A binder at this site on a bacterial PqqD family protein has to cover exposed methionines and other nonpolar side chains while accommodating the histidines, backbone groups and glutamates among them. Burying the former is generally favorable, but burying the latter costs energy unless something replaces their hydrogen bonds to water.

Target sequence: MDEKYFSRKACWHTMEGQLVVHDSFSEHAPRMITMEPWYAVVFMSADGEHTVGDFVIQMAAQYEAGEPAGLREQIHEIMGTLIEEGILRLHEEPEPLPTYFAEEYFEQDAEIRNQQMQADGLID

Starting nanobody: DVQLVESGGGLVQPGGSLRLSCVASGFTISSYRMGWVRQAPGKGLEWVSEIYTDGDINYADSVKGRFAISRDNAKNTLYLQMNRLKPEDTAVYYCARGEPRLQNAFYAGQGTQVTVSS

Structure prediction before any mutation:
Amino acid sequence: MDEKYFSRKACWHTMEGQLVVHDSFSEHAPRMITMEPWYAVVFMSADGEHTVGDFVIQMAAQYEAGEPAGLREQIHEIMGTLIEEGILRLHEEPEPLPTYFAEEYFEQDAEIRNQQMQADGLID
Amino acid sequence: DVQLVESGGGLVQPGGSLRLSCVASGFTISSYRMGWVRQAPGKGLEWVSEIYTDGDINYADSVKGRFAISRDNAKNTLYLQMNRLKPEDTAVYYCARGEPRLQNAFYAGQGTQVTVSS
Repeated sequence: MDEKYFSRKACWHTMEGQLVVHDSFSEHAPRMITMEPWYAVVFMSADGEHTVGDFVIQMAAQYEAGEPAGLREQIHEIMGTLIEEGILRLHEEPEPLPTYFAEEYFEQDAEIRNQQMQADGLID
Repeated sequence: DVQLVESGGGLVQPGGSLRLSCVASGFTISSYRMGWVRQAPGKGLEWVSEIYTDGDINYADSVKGRFAISRDNAKNTLYLQMNRLKPEDTAVYYCARGEPRLQNAFYAGQGTQVTVSS
């Protein structure tokens, strides 16, 4: 998966330092989920313009003592869970996020969001 | 068993008001984030409002100033007071419980229909 790009497939907002994900499109929708800190880092890094390998390198660089043992495997496990739950996807080419997945949900204009989702084929 | 039962929908004229209720069983409503989500005919889901365990509240821009979320812990019931209703508020409204873990099962109720028509 390291050569694949990754994107989030859900809306989100923050409140009091916590990431809350609005799952509207998975087979388990609708869900309102508080993300655990490591899951939140991966979800928010899923901008469609970085590979999984790029993200692992970026995370490893934050440790002055060097990359912790099993870091890549831990990241892969988290991504696998997010993909299985239908809120993250892998893809072969960089793809910028649409605005409705890039921006805070409650700061979005609902009419514009609905028009963009319709134009993208996500809703009718 | 966790259950959420929405009620209080109906047909109302533009500018009217409705209060939706969501009776919860199998859990204590004050221990979870709770919210309202709606789906207009042929449209996607729109998250309308949330109330956190500490009482903090969010509203979608489309309903801010018109809708008020609240809860009655003694009745284990979530409410949505909807004022100055517009035709674009026409939707099925679902009550939803916030999940603390990604892999947990989640329940929404059957929904209650709100129709705003002149």

Numbering runs sequentially along each chain, without an antibody scheme. All structures and binding effects here were computed, and none is an experimental finding.

## Round 1: Asn58Lys/Gln103Arg

Binder Asn58 rested against target Phe106, while Gln103 grazed target Glu85. Tighter binding was computed for the pair, which became the current lead. Lys58 kept the same contact, and Arg103 only brushed target Thr81 and Glu85, so the contacts did not explain the gain.

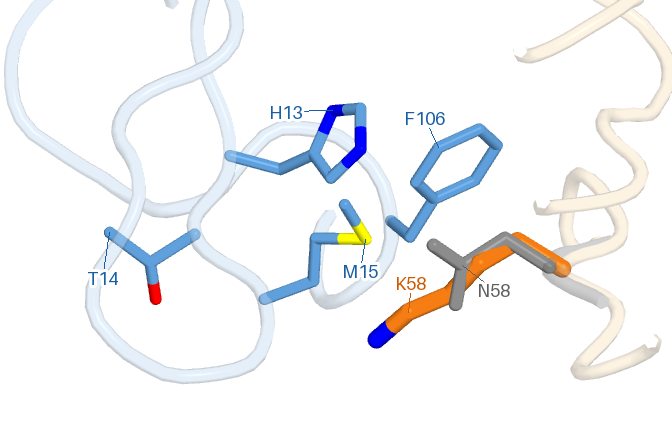
Asn58Lys beside target His13, Thr14, Met15 and Phe106, with the old side chain gray, the new one orange and target residues blue. Dashes in these pictures mark polar contacts in a single prediction; a bond that most other predictions lack is treated as absent in the text.

## Round 2: Arg103Tyr

Binder Arg103 lay at the fringe of the target helix bearing Thr81 and Glu85. Once tyrosine replaced it, predicted affinity was lower, and arginine stayed. Tyr103 hydrogen-bonded to target Tyr39 and Thr81, but among other shifts, binder Arg33 lost its hydrogen bond to target Thr34 and binder Arg101 its salt bridge to target Glu36. The losses may have outweighed the new bonds.

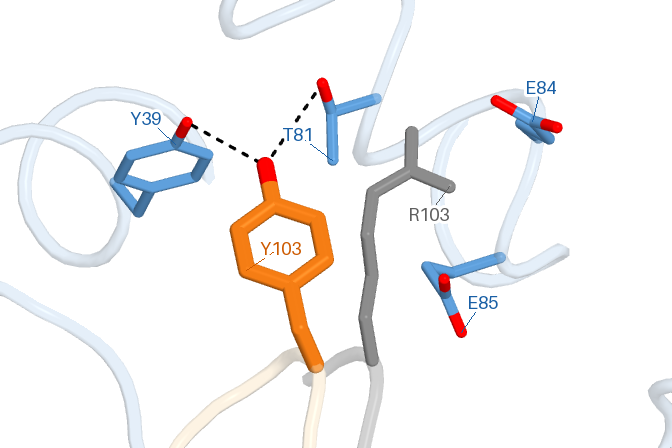
Arg103Tyr with target Tyr39, Thr81, Glu84 and Glu85.

## Round 3: Tyr52Ala

Binder Tyr52 hydrogen-bonded to target His13 and leaned on target Met15. The alanine variant had higher predicted affinity than the current lead and replaced it. Ala52 still reached Met15, and binder Asp54 settled against target Glu16. A smaller side chain perhaps let the surfaces fit well enough to repay the lost bond.

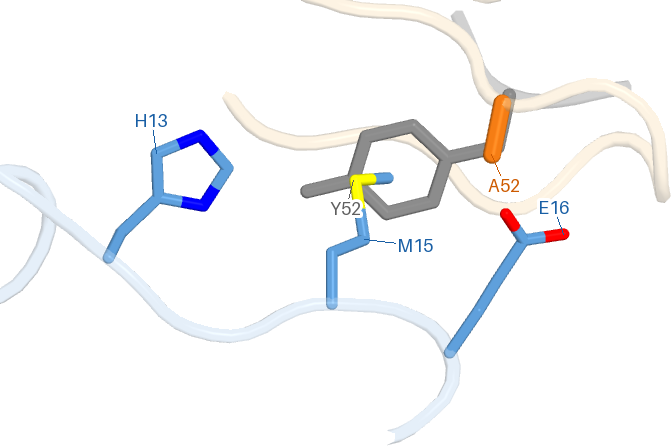
Tyr52Ala with target His13, Met15 and Glu16.

## Round 4: Glu50Leu/Ala52Phe/Pro100Asn

Binder Glu50 hydrogen-bonded to target His13 and His22, Ala52 touched target Met15, and Pro100 skimmed target Thr34 and Glu36. The modelled consequence for binding was a large loss, and the mutations were dropped. The nanobody could not be placed reliably. Removing the histidines' partner and restoring bulk at 52 were both plausible causes, but neither was isolated.

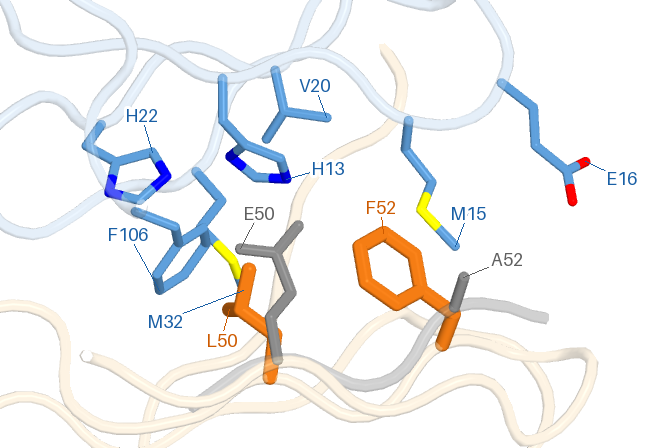
Glu50Leu/Ala52Phe with target His13, Met15, His22 and Met32.

## Round 5: Arg33Tyr/Asp56Tyr/Asn104Asp

Binder Arg33 hydrogen-bonded to target Gln18 and lay against target Val20 and Met32. Binder Asp56 touched target Met15, and Asn104 grazed target His28 and Glu85. The set counted as a predicted upgrade and became the current lead.

Tyr33 covered target Met15, Gln18, Val20 and Thr34 and hydrogen-bonded to the Met15 backbone. Tyr56 lay on target Met15 and Glu16, while Asp104 had no lasting contact. Binder Lys58 gained a bond to the backbone of target Thr14. Better nonpolar coverage and one less negative charge near Glu16 probably helped, though the credit could not be divided.

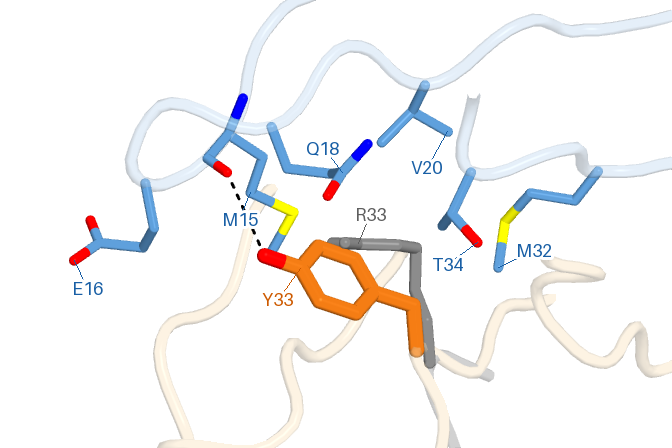
Arg33Tyr with target Met15, Gln18, Val20 and Thr34.

## Round 6: Asp104Lys

Binder Asp104 had no stable partner on the target. Essentially unaltered binding was computed for the charge reversal, and aspartate stayed. Lys104 found no partner either, which likely explained the indifference.

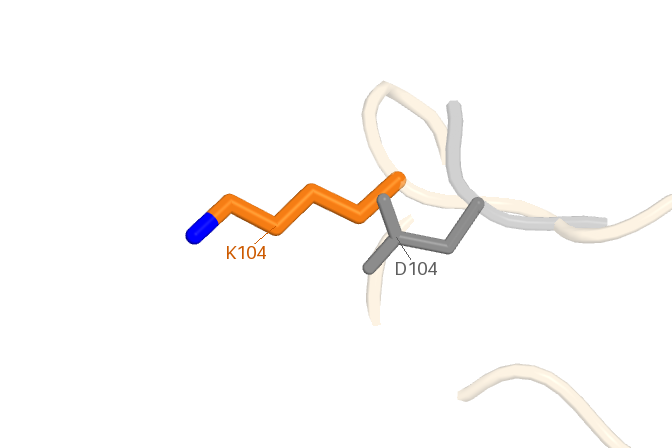
Asp104Lys, with no target residue near enough to draw.

## Round 7: Tyr33Phe/Lys58Glu

Binder Tyr33 and Lys58 hydrogen-bonded to the target backbone at Met15 and Thr14, respectively. With both mutations in place, predicted affinity was about unchanged, and the current lead stood. Both bonds vanished, but Phe33 covered the same patch and Glu58 still lay against target Met15 and Phe106. Packing seemed to matter more here than those bonds.

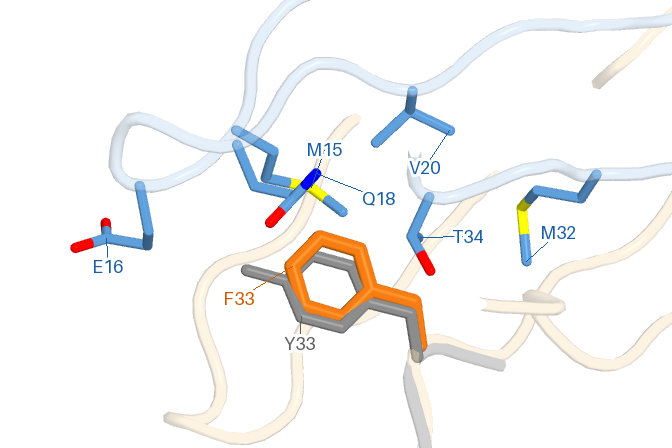
Tyr33Phe with target Met15, Gln18, Val20 and Thr34.

## Round 8: Ala52Trp/Gly98Tyr/Glu99Ser

Binder Ala52 sat against target Met15. Binder Gly98 lightly touched target Met32 and Thr34, with which Glu99 paired backbone to backbone. The variant's predicted affinity fell far below the current lead's, and it was discarded. No dependable model of the complex emerged. Large rings at 52 and 98 may have crowded the target strands and prevented that pairing, although a role for Ser99 could not be excluded.

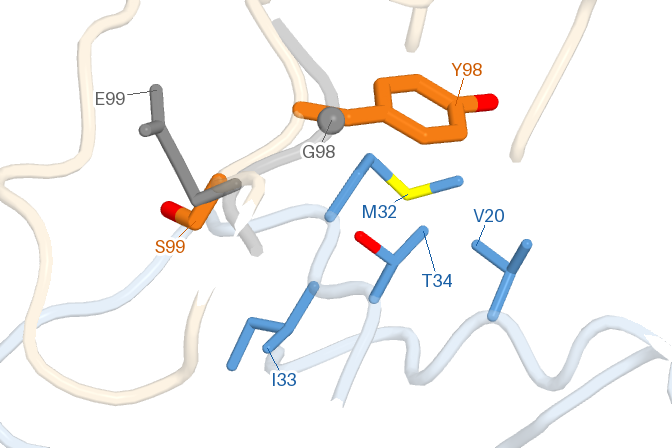
Gly98Tyr/Glu99Ser with target Val20, Met32, Ile33 and Thr34.

## Round 9: Tyr56Leu

Binder Tyr56 lay across target Met15 and Glu16. Leucine made little difference to modelled binding and was not kept. It touched the same residues, suggesting that an aromatic ring was unnecessary. Elsewhere, binder Glu46 gained a salt bridge to target Arg113, while binder Tyr33 lost its hydrogen bond.

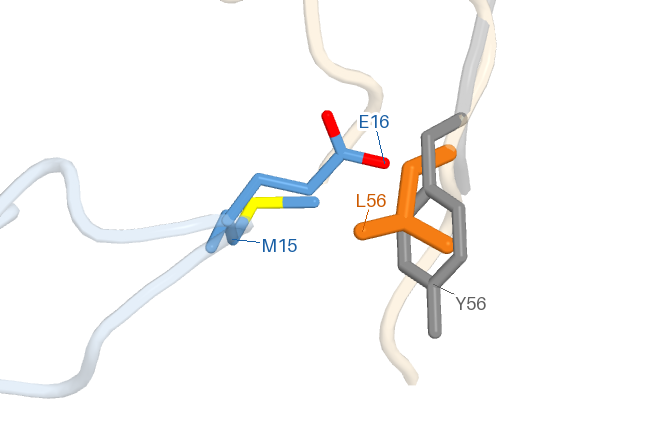
Tyr56Leu with target Met15 and Glu16.

## Round 10: Arg103Gln

In the current lead, binder Arg103 formed a salt bridge with target Glu84. The reversion amounted to a neutral mutation for predicted binding, and arginine remained. Gln103 held no lasting contact, so the bridge appeared to be worth little. This hinted that Lys58 had supplied the gain in round 1, though the surrounding sequence had since changed.

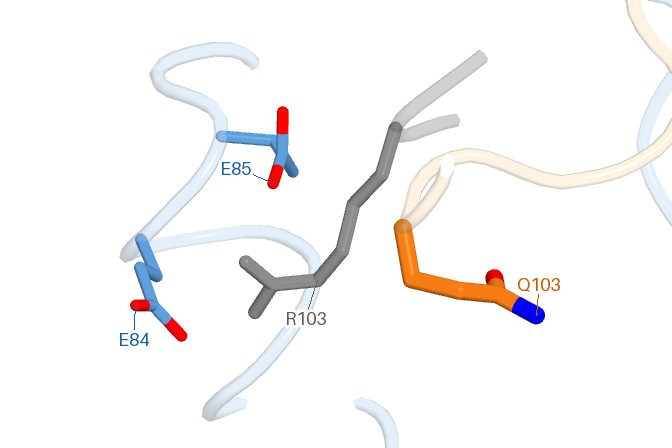
Arg103Gln with target Glu84 and Glu85.

## Round 11: Arg101Leu/Ala105Tyr/Tyr107Ile

Binder Arg101 formed a salt bridge with target Glu36, Ala105 brushed target Arg31, and Tyr107 had no regular partner. Much the same binding was computed for the trio, which was not carried forward. Leu101 only grazed Glu36, and neither of the other new side chains engaged the target. This salt bridge also looked dispensable.

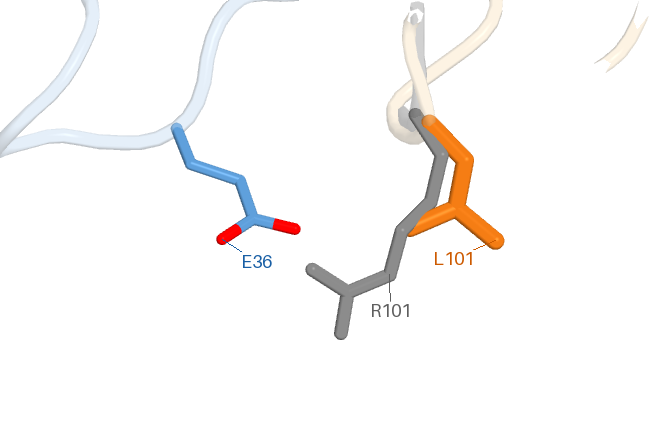
Arg101Leu with target Glu36.

## Round 12: Arg103Trp

Binder Arg103 was still paired with target Glu84. Once tryptophan was there, expected affinity stayed about level, and the current lead was retained. Trp103 leaned on target Tyr39 instead. Bulk alone therefore seemed a poor explanation for the tyrosine result in round 2.

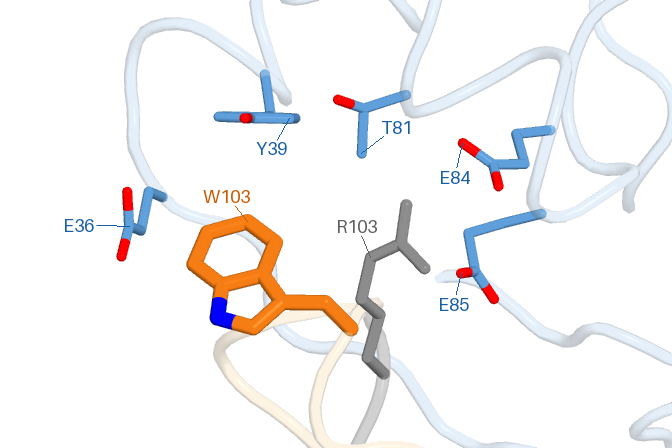
Arg103Trp with target Tyr39, Thr81, Glu84 and Glu85.

## Round 13: Glu50Phe/Arg103Glu

Binder Glu50 bridged target His13 and His22 amid target Met15, Met32 and Phe106, while Arg103 paired with target Glu84. This variant had far lower predicted affinity than the current lead and was rejected.

Phe50 touched both histidines but could not replace the hydrogen bonds, and Glu103 made no stable contact. Since position 103 had tolerated losing its salt bridge, the loss of Glu50 was the likelier cause, consistent with round 4. Repulsion between Glu103 and the target's nearby glutamates may also have contributed.

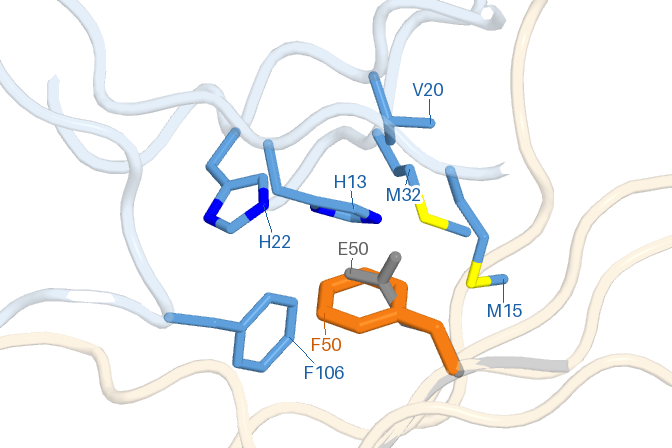
Glu50Phe with target His13, His22, Met32 and Phe106.

## Round 14: Tyr33Ser/Tyr56Arg/Tyr107Phe

Binder Tyr33 and Tyr56 both covered target Met15 and its neighbors, whereas Tyr107 was unengaged. The predicted effect on complex formation was a loss, so the tyrosines stayed. Ser33 only skimmed target Met32, Arg56 touched target Glu16 but left Met15, and Phe107 remained unengaged. Binder Lys58 also lost its bond to target Thr14. Uncovering the Met15 patch was the probable cost, with the share of each mutation unresolved.

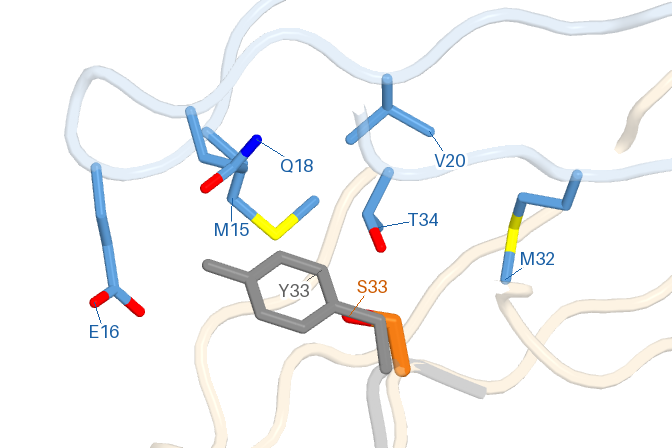
Tyr33Ser with target Met15, Gln18, Val20 and Met32.

## Round 15: Ala52Gly/Arg103Leu/Ala105Ser

Binder Ala52 contacted target Met15, Arg103 paired with target Glu84, and Ala105 grazed target Arg31. The combination came out neutral for predicted binding and was not adopted. The new residues touched the target faintly at most, but binder Tyr33 and the backbone of binder Thr53 gained hydrogen bonds to target Glu16, possibly offsetting the lost contacts.

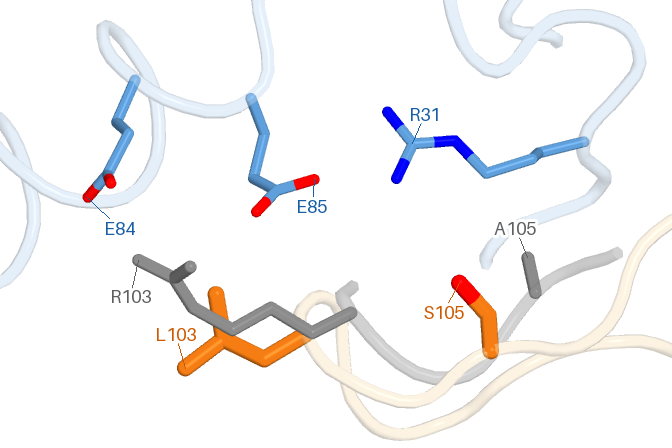
Arg103Leu/Ala105Ser with target Arg31, Glu84 and Glu85.

## Round 16: Tyr59Phe/Tyr107Asn

Binder Tyr59 just reached target Phe106, and Tyr107 had no persistent contact. Similar binding was computed for the pair, leaving the current lead in place. Phe59 remained marginal and Asn107 met target His28, while binder Leu102 slipped off target Tyr39. These small changes may have cancelled.

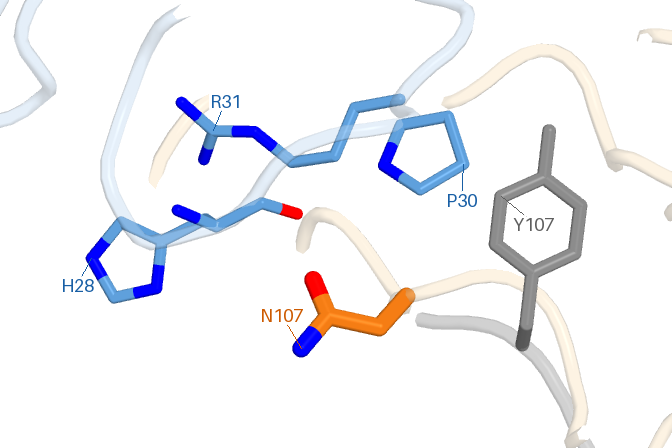
Tyr107Asn with target His28, Pro30 and Arg31.

## The resulting design and the site's preferences

The best design came from round 5 and carried Arg33Tyr/Tyr52Ala/Asp56Tyr/Asn58Lys/Gln103Arg/Asn104Asp. It was predicted to bind far better than the start, with a confidently modelled interface.

Final sequence: DVQLVESGGGLVQPGGSLRLSCVASGFTISSYYMGWVRQAPGKGLEWVSEIATDGYIKYADSVKGRFAISRDNAKNTLYLQMNRLKPEDTAVYYCARGEPRLRDAFYAGQGTQVTVSS

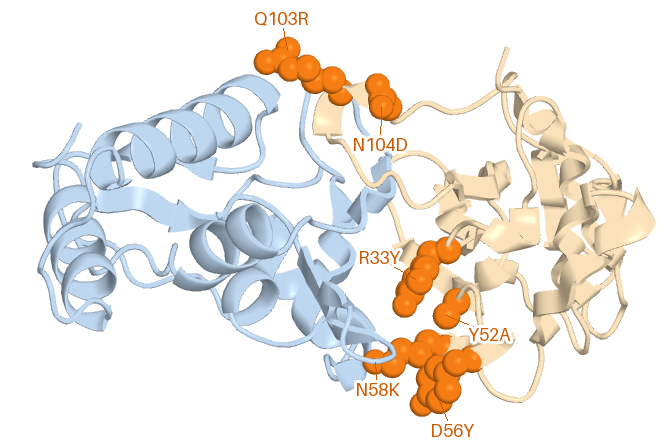
The whole final complex, with the target pale blue, the binder pale orange and side chains that differ from the start as orange spheres.

The predictions favored a binder with glutamate at 50 to pair with target His13 and His22, and a small residue such as alanine at 52. Around target Met15, they favored an aromatic ring at binder position 33, tyrosine or leucine at 56, and probably a long side chain at 58.

Binder Trp47, against target His22, Pro30 to Met32 and Tyr105, and binder Leu102, among target Ile33, Tyr39, Leu82 and Ile87, supplied broad packing, though neither was varied. The backbone of binder Glu99 paired with the target strand at Met32 and Thr34.

The peripheral salt bridges from binder 101 and 103 and the charge at 104 appeared to matter little. The predictions argued against tyrosine at 103 and, on evidence from combined mutations, against a nonpolar residue at 50, large rings at 52 or 98, and stripping the cover from target Met15.